Interviewer: The target is a tautomerase cis-CaaD-like domain-containing protein from Pleosporineae.

Target sequence: MPHYMVYHSCDISQQQYQAFASALTKLHCDLFSAPSAFVNITFLPSPSSSSTSTSSPTVHTFVGAHSHPTNFIHAHLRPRGPSNAPKLHTLVTTTMALWSEHIGTDSGRLDDVKALHNVFIFEDLVAGAEQGFVVPRAGGEGEWARENMGEFERREREGDEGMGRLVGELKAKMGE

Starting nanobody, numbered sequentially: EVQLVESGGGLVQAGGSLRLSCVASGITISDKVMAWYRQPPGNERDWVATIFAKVTFSADSVKGRFTVSRDNAKNTLYLQMNSLEPEDTATYYCWDGSGYIWGQGTLVTVSS

The two are predicted to dock like this:
């Protein structure tokens, strides 16, 4: 249900995309008990310097009024209120550590092309729909899953592999 | 019920070392996000160090001096504190990120 937008000017391989996306998905689910099939991560590269095209860059970034390509993350989450501050702090700091583990560096330096310059959390996902389901309020995932399990299973029987993974995950948690 | 119990705090002279332990019951802490926080006297809780899966990291103020680890067989989180400074004086708390659970805290006092 969250959406992580990973904007990057550095080169990132497909293997790095997968490793970072898997780790960040697990982190989010650990912190917020969200179903993994509803965690969204989108990588948004700048125009590659290896391109032979004369096309204008699609992303222009300025820091302190100076042009600097950066790597940064915007996370859009459902509101959970101020008592959740330690989880949000952990999300920020651990995401920075996952970046240095899987993609780039931990320098934080503006002149390091592989540094993650910033991570900003937005508790602005007040309403939405995902995979044809209305998104529940934060904390309402359990009841939402029970109410929709029949539809999840119906779509699984019809060959929806994403619903099959969701059903398997939900049943494993119920067996705990 | 889920419980986190810290131990290992005490009085130590500057430059000394301590190892804090946090024993978890009611949950298995392997692969989960776990952290140490500290609350200096008269101040708010500050983040100290986090472990998540294979990744560990710490606040700049303790980097290179404090190391977080865990022993899955003992379901225990550790904080190794070296080169202690008077500014490290605080109550240290174990935190389970998934369940939003805090331990009771263990007091560390670093004398000059």
């Amino acid at each position: 249900m969250p959406h992580y937008m990973v904007y990057h000017s550095c080169d990132i391989s497909q293997q790095q995309y997968q490793a970072f996306a898997s780790a960040l998905t697990k982190l989010h689910c650990d912190l917020f008990s969200a179903p993994s099939a509803f965690v969204n991560i989108t990588f948004l590269p700048s125009p590659s310097s290896s391109s032979t095209s004369t096309s204008s860059p699609t992303v222009h970034t300025f820091v302190g009024a100076h042009s600097h390509p950066t790597n940064f993350i915007h996370a859009h989450l459902r509101p959970r209120g101020p008592s959740n501050a330690p989880k949000l702090h952990t999300l920020v700091t651990t995401t920075m550590a996952l970046w240095s583990e899987h993609i780039g560096t931990d320098s934080g330096r503006l002149d390091d092309v592989k540094a993650l310059h910033n991570v900003f959390i937005f508790e602005d996902l007040v309403a939405g729909a995902e995979q044809g389901f209305v998104v529940p309020r934060a904390g309402g995932e359990g009841e939402w899953a029970r109410e929709n399990m029949g539809e999840f299973e119906r779509r699984e029987r019809e060959g929806d592999e994403g619903m099959g993974r969701l059903v398997g995950e939900l049943k494993a948690k119920m067996g705990e | 019920e889920v419980q986190l119990v810290e131990s290992g705090g005490g009085l130590v002279q500057a430059g000394g070392s301590l190892r804090l332990s946090c024993v978890a019951s009611g949950i298995t802490i392997s692969d989960k996000v776990m952290a140490w926080y500290r609350q200096p006297p008269g101040n708010e809780r500050d983040w100290v160090a986090t472990i998540f899966a294979k990744v560990t990291f710490s606040a700049d103020s303790v980097k290179g001096r404090f190391t977080v680890s865990r022993d899955n067989a003992k379901n225990t989180l550790y904080l190794q504190m070296n080169s202690l400074e008077p500014e490290d004086t605080a109550t240290y708390y174990c935190w389970d990120g998934s369940g939003y659970i805090w331990g009771q805290g263990t007091l560390v006092t670093v004398s000059s």

Designer: Every structure and outcome here is a computed prediction, with no measurement behind it.

Interviewer: The first mutant is V55Y, in the binder's CDR2, where valine rests against target E101. What happens?

Designer: It comes out behind in the prediction, so the starting design remains the parent. The model cannot place the mutant reliably. An aromatic ring may be too bulky here.

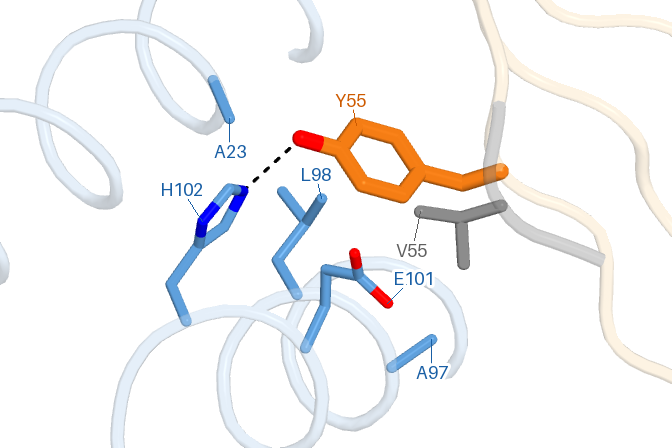
V55Y near target A97, L98 and E101, with the old side chain gray, the new one orange and target residues blue. Here and below, any dashes link polar atoms that lie close in one sampled model; only those that persist from model to model count as bonds in the text.

Interviewer: What about V55F with W95Y? That tryptophan, in CDR3, lies against target P86, K87 and T90.

Designer: The pair is far less likely to bind, by the model, and its placement is uncertain. Another ring at 55 could be responsible, as could the smaller one at 95.

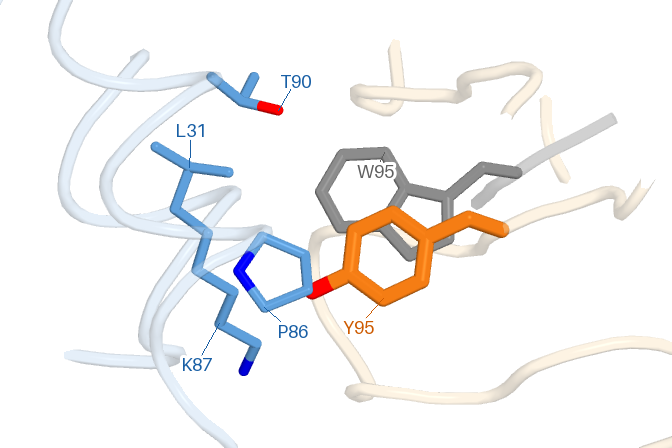
W95Y beside target L31, P86, K87 and T90.

Interviewer: Suppose W95M comes with F57W, where the CDR2 phenylalanine covers target T93, T94 and A97.

Designer: That is computed to be strongly unfavorable, again without a dependable pose. Methionine gives up a broad, flat surface, while tryptophan may crowd the target helix. Their effects cannot be separated.

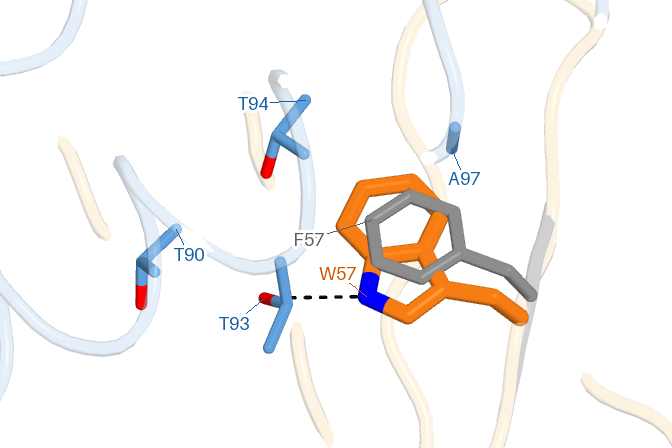
F57W with target T90, T93, T94 and A97.

Interviewer: In CDR3, glycine 97 makes a backbone hydrogen bond to target K87. How does G97V fare?

Designer: It is predicted to strengthen binding and becomes the parent. Valine nestles against target L31 and T90, probably filling space that glycine leaves empty. Binder K32 gains a salt bridge to target D30, and binder V33 a backbone hydrogen bond to it. These gains seem to outweigh losing the glycine's bond, binder W47's contact with target H89, and binder W95's with target K87 and T90.

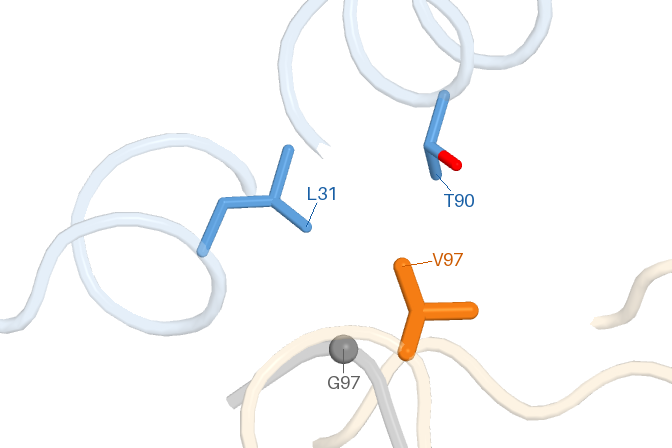
G97V with target L31 and T90.

Interviewer: Besides that bond, V33 in CDR1 touches target L31 and T90. What does V33T do?

Designer: The mutant falls far behind in the prediction. Threonine adds a hydrogen bond to target D30 but leaves T90, and binder K32 and S98 lose some of their contact with D30. A hydroxyl may be a poor exchange for a methyl beside the target's leucine.

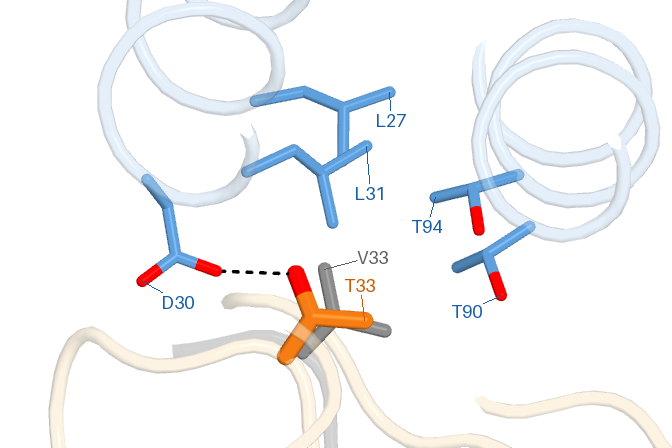
V33T among target L27, D30, L31, T90 and T94.

Interviewer: Take S98Y with Y100F, in CDR3. The serine hydrogen bonds to target D30 and, through its backbone, K87, and touches L31. The tyrosine bonds to target S83's backbone and leans on P86 and K87.

Designer: Together they are predicted to be highly deleterious, and no trustworthy pose emerges. A ring may not fit the serine's place, though losing the hydroxyl at 100 could also matter.

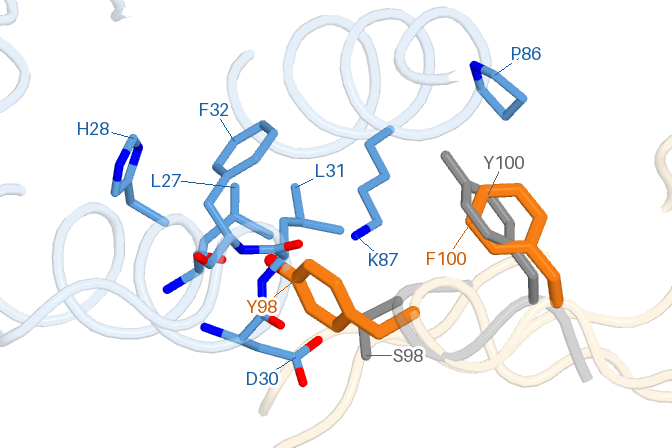
S98Y and Y100F, overlaid on the parent's pose, near target D30, L31, P86 and K87.

Interviewer: And T50S, F52Y and F57Y, all in CDR2? T50 grazes target T94, F52 sits among target K26, L27, T94 and L98, and F57 covers target T93, T94 and A97.

Designer: They are predicted to weaken binding greatly. Y52 hydrogen bonds to target D30 and the backbone of K26 and L27, but leaves L98. Y57 trades target T94 for M96, and S50 brushes T93. Despite some added contacts elsewhere, binder K32 and V33 lose their bonds to target D30. The hydroxyl at 52 may be competing for that aspartate.

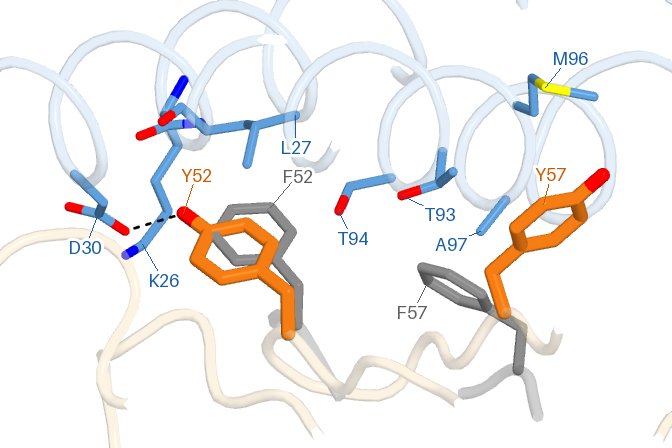
F52Y and F57Y with target K26, L27, D30, T93, T94, M96 and A97.

Interviewer: Next come D31E, A53L and S98G. Binder D31 in CDR1 only skims target D30, A53 in CDR2 has no lasting contact, and S98 engages target D30, L31 and K87.

Designer: This mutant comes out ahead in the prediction and is the new parent. E31 forms a salt bridge with target K26, and L53 meets target A23 and K26. G98 retains only the backbone bond to target K87, and binder V33 loses target T90. Longer reach at 31 and 53 may help, but no substitution can be credited alone.

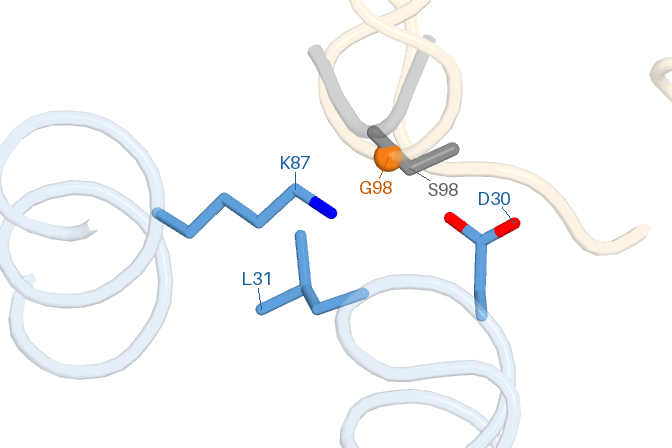
S98G with target D30, L31 and K87.

Interviewer: What follows from enlarging both with-target neighbours in F52W and L53F? F52 still meets target K26, L27, T94 and L98, and L53 meets A23 and K26.

Designer: Binding becomes much less likely, by the model, which finds no convincing arrangement. Tryptophan may overfill the space that phenylalanine occupies between the target's helices.

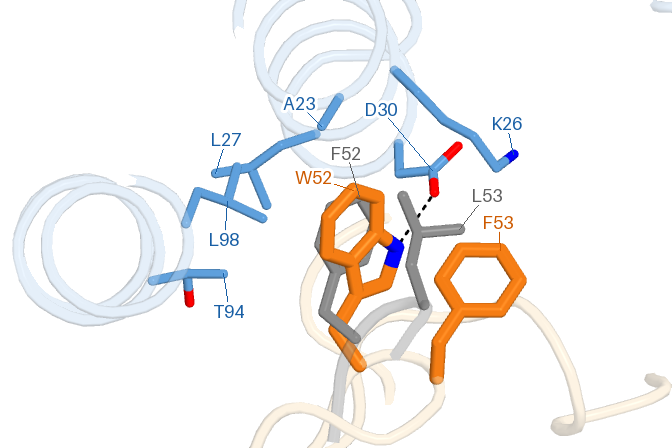
F52W and L53F near target A23, K26, L27, D30, T94 and L98.

Interviewer: Binder V33 now touches target L31 and keeps its backbone bond to D30. How about V33H?

Designer: It is computed to be very unfavorable. Histidine keeps those contacts, reaches target L27 and hydrogen bonds to T90 and T94, while binder V97 loses T90. The added contacts do not explain the result. As with threonine, burying a polar group here may be costly.

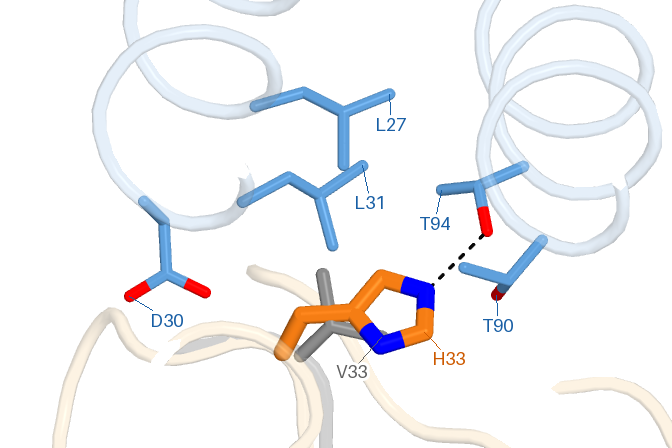
V33H among target L27, D30, L31, T90 and T94.

Interviewer: Consider K32R with G98Y. The lysine pairs with target D30, and the glycine's backbone bonds to target K87.

Designer: The prediction puts this mutant far behind, with no reliable placement. Arginine preserves the charge, although its shape differs. Tyrosine at 98 has now appeared twice with this result, which suggests crowding without isolating it.

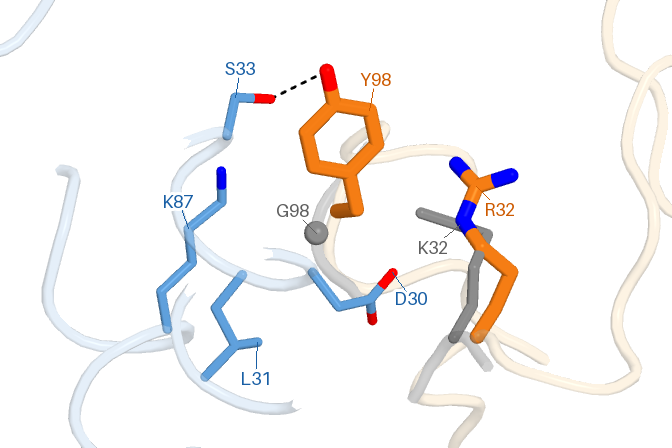
G98Y and K32R near target D30, L31, S33 and K87.

Interviewer: What of K54R with F57A in CDR2? The lysine hardly reaches target E101, while the phenylalanine spans target T93, T94 and A97.

Designer: The pair is predicted to be beneficial and is carried forward. R54 makes a salt bridge with target E101, and A57 keeps only T93. Framework residue W47 regains target H89 and T93, and binder V33 settles closer to target D30, though L53 leaves target A23. The charge pair may help, or removing the ring may let the binder seat better.

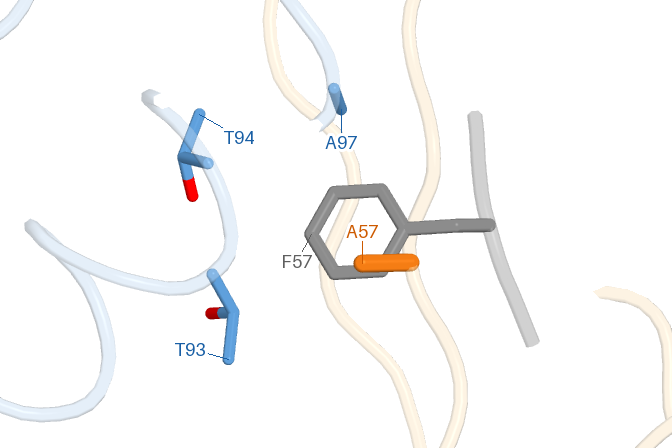
F57A with target T93, T94 and A97.

Interviewer: Then T50H with L53F? Binder T50 is in faint contact with target T90 and T94, as L53 is with target K26.

Designer: That is predicted to be roughly neutral, so the parent stays. H50 touches target T90 and hydrogen bonds to T93 and T94, and F53 rests on K26. Binder V33 gains target T90 but loosens against D30, and A57 loses target T93, so the changes may cancel. Tolerance of F53 here casts more suspicion on the earlier F52W.

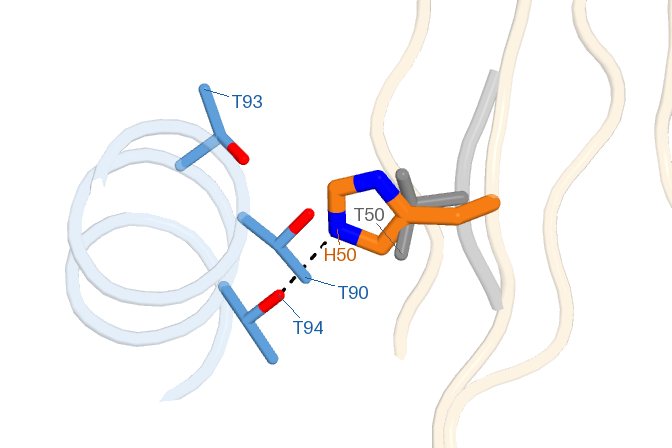
T50H with target T90, T93 and T94.

Interviewer: S58, in CDR2, has no persistent contact with the target. Does S58Y change anything?

Designer: The prediction is essentially unchanged, and the substitution is not kept. Tyrosine stays clear of the target too, which probably explains it.

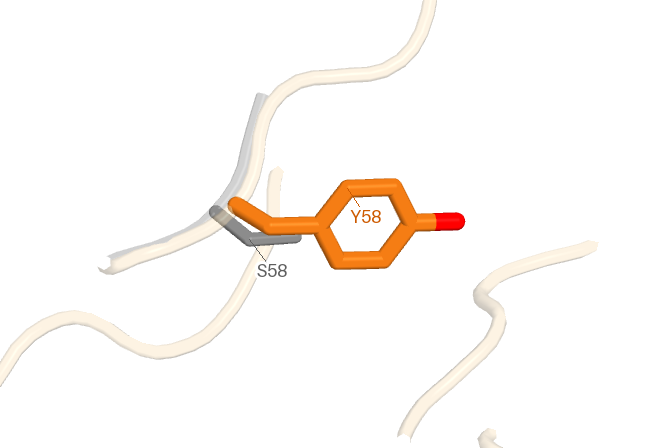
S58Y, with no target residue near enough to draw.

Interviewer: How do K32N and G98F do, replacing the lysine paired with target D30 and the glycine bonded to target K87?

Designer: They are predicted to weaken binding sharply. F98 keeps the backbone bond and touches target D30 and S33. But neutral N32 cannot form the salt bridge, and binder V33 loses its hold on D30 as well. Disruption around that aspartate is the likely cause, from either substitution or both.

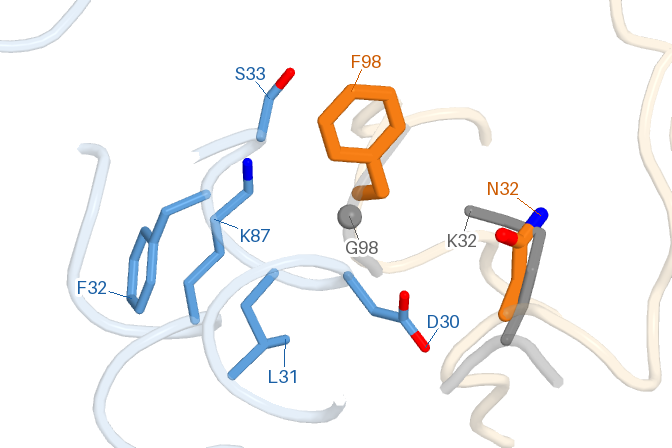
G98F and K32N near target D30, L31, S33 and K87.

Interviewer: In this parent, binder E31 merely brushes target D30. What about E31I?

Designer: It is far less likely to bind, by the model, and the pose is unresolved. So faint a contact does not account for that. Glutamate may offer useful charge near target K26, its earlier partner, or a branched hydrophobe may disturb CDR1.

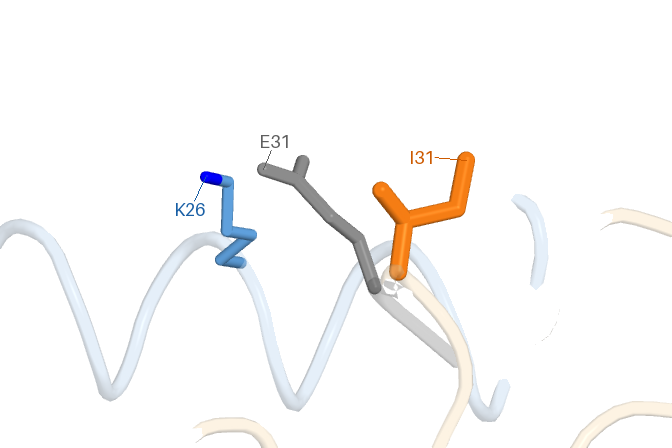
E31I, overlaid on the parent's pose, with target K26.

Interviewer: Now S30E, A57V and Y100D. Binder S30 in CDR1 stays off the target, A57 touches target T93, and Y100 only grazes target S83 and K87.

Designer: They come out about level in the prediction, leaving the parent in place. V57 keeps target T93, while neither E30 nor D100 makes lasting contact. The tyrosine at 100 appears dispensable by this stage.

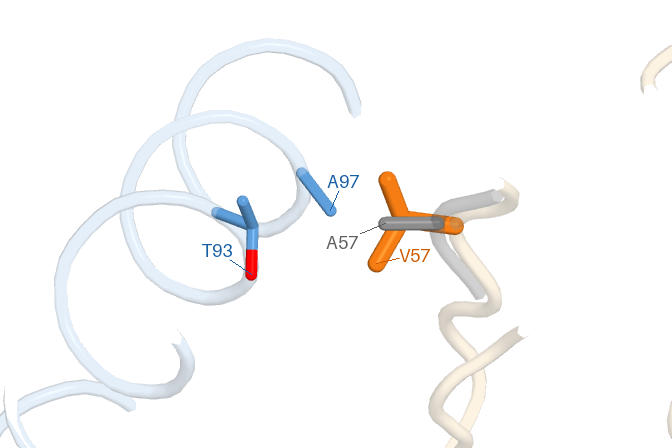
A57V with target T93 and A97.

Interviewer: And F52V, R54G and Y100F? F52 lies among target K26, L27, T94 and L98, R54 pairs with target E101, and Y100 skims target S83 and K87.

Designer: The combination is computed to be strongly unfavorable. V52 reaches only target T94, and G54 loses the salt bridge. F100 touches target K87 and binder L53 regains target A23, but these apparently cannot offset the losses in CDR2.

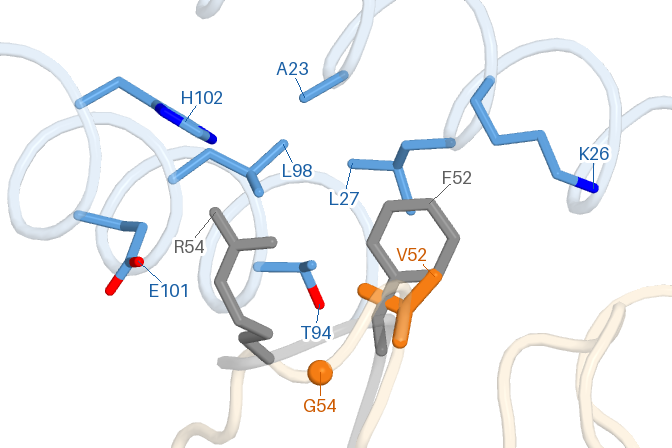
F52V and R54G near target K26, L27, T94, L98 and E101.

Interviewer: Which design is best overall?

Designer: The one carrying D31E, A53L, K54R, F57A, G97V and S98G. It is far ahead of the start in the prediction, with a confidently modelled interface.

Final sequence: EVQLVESGGGLVQAGGSLRLSCVASGITISEKVMAWYRQPPGNERDWVATIFLRVTASADSVKGRFTVSRDNAKNTLYLQMNSLEPEDTATYYCWDVGGYIWGQGTLVTVSS

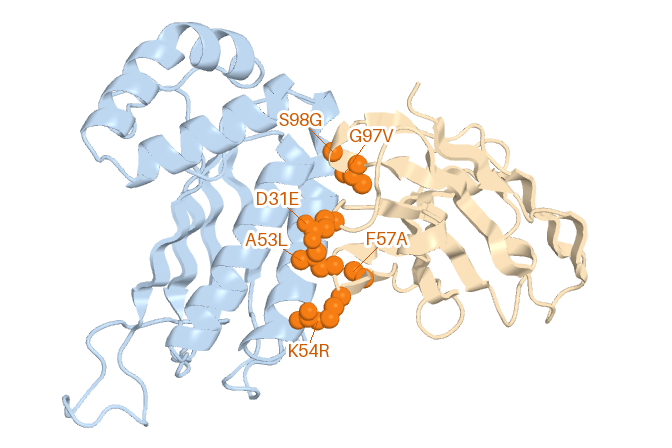
The final complex, with the target pale blue, the binder pale orange and side chains that differ from the start as orange spheres.

Interviewer: So what does this target want from a binder?

Designer: The predictions favor closely fitted nonpolar side chains on its helices, flanked by charge pairs. Binder F52 covers target K26, L27, T94 and L98. Valines at 33 and 97 meet target L31, and another at 55 meets target A97, L98 and E101. Binder W47 lies against target H89 and T93, and W95 against P86.

Among polar contacts, they favor binder K32 opposite target D30 and R54 opposite E101, with backbone bonds from binder V33 to target D30 and G98 to target K87. Glutamate is preferred to isoleucine at binder position 31, and small residues suffice at 57 and 98. Binder positions 30, 58 and 100 look permissive.

They disfavor polar replacements at binder position 33 and rings at 55. Mutants with a ring at 98 or a replacement at 32, 52 or 95 also fare poorly, though always with other substitutions present. Extra hydrogen bonds alone bring no assurance of better predicted binding, especially when the existing bonds to target D30 are lost.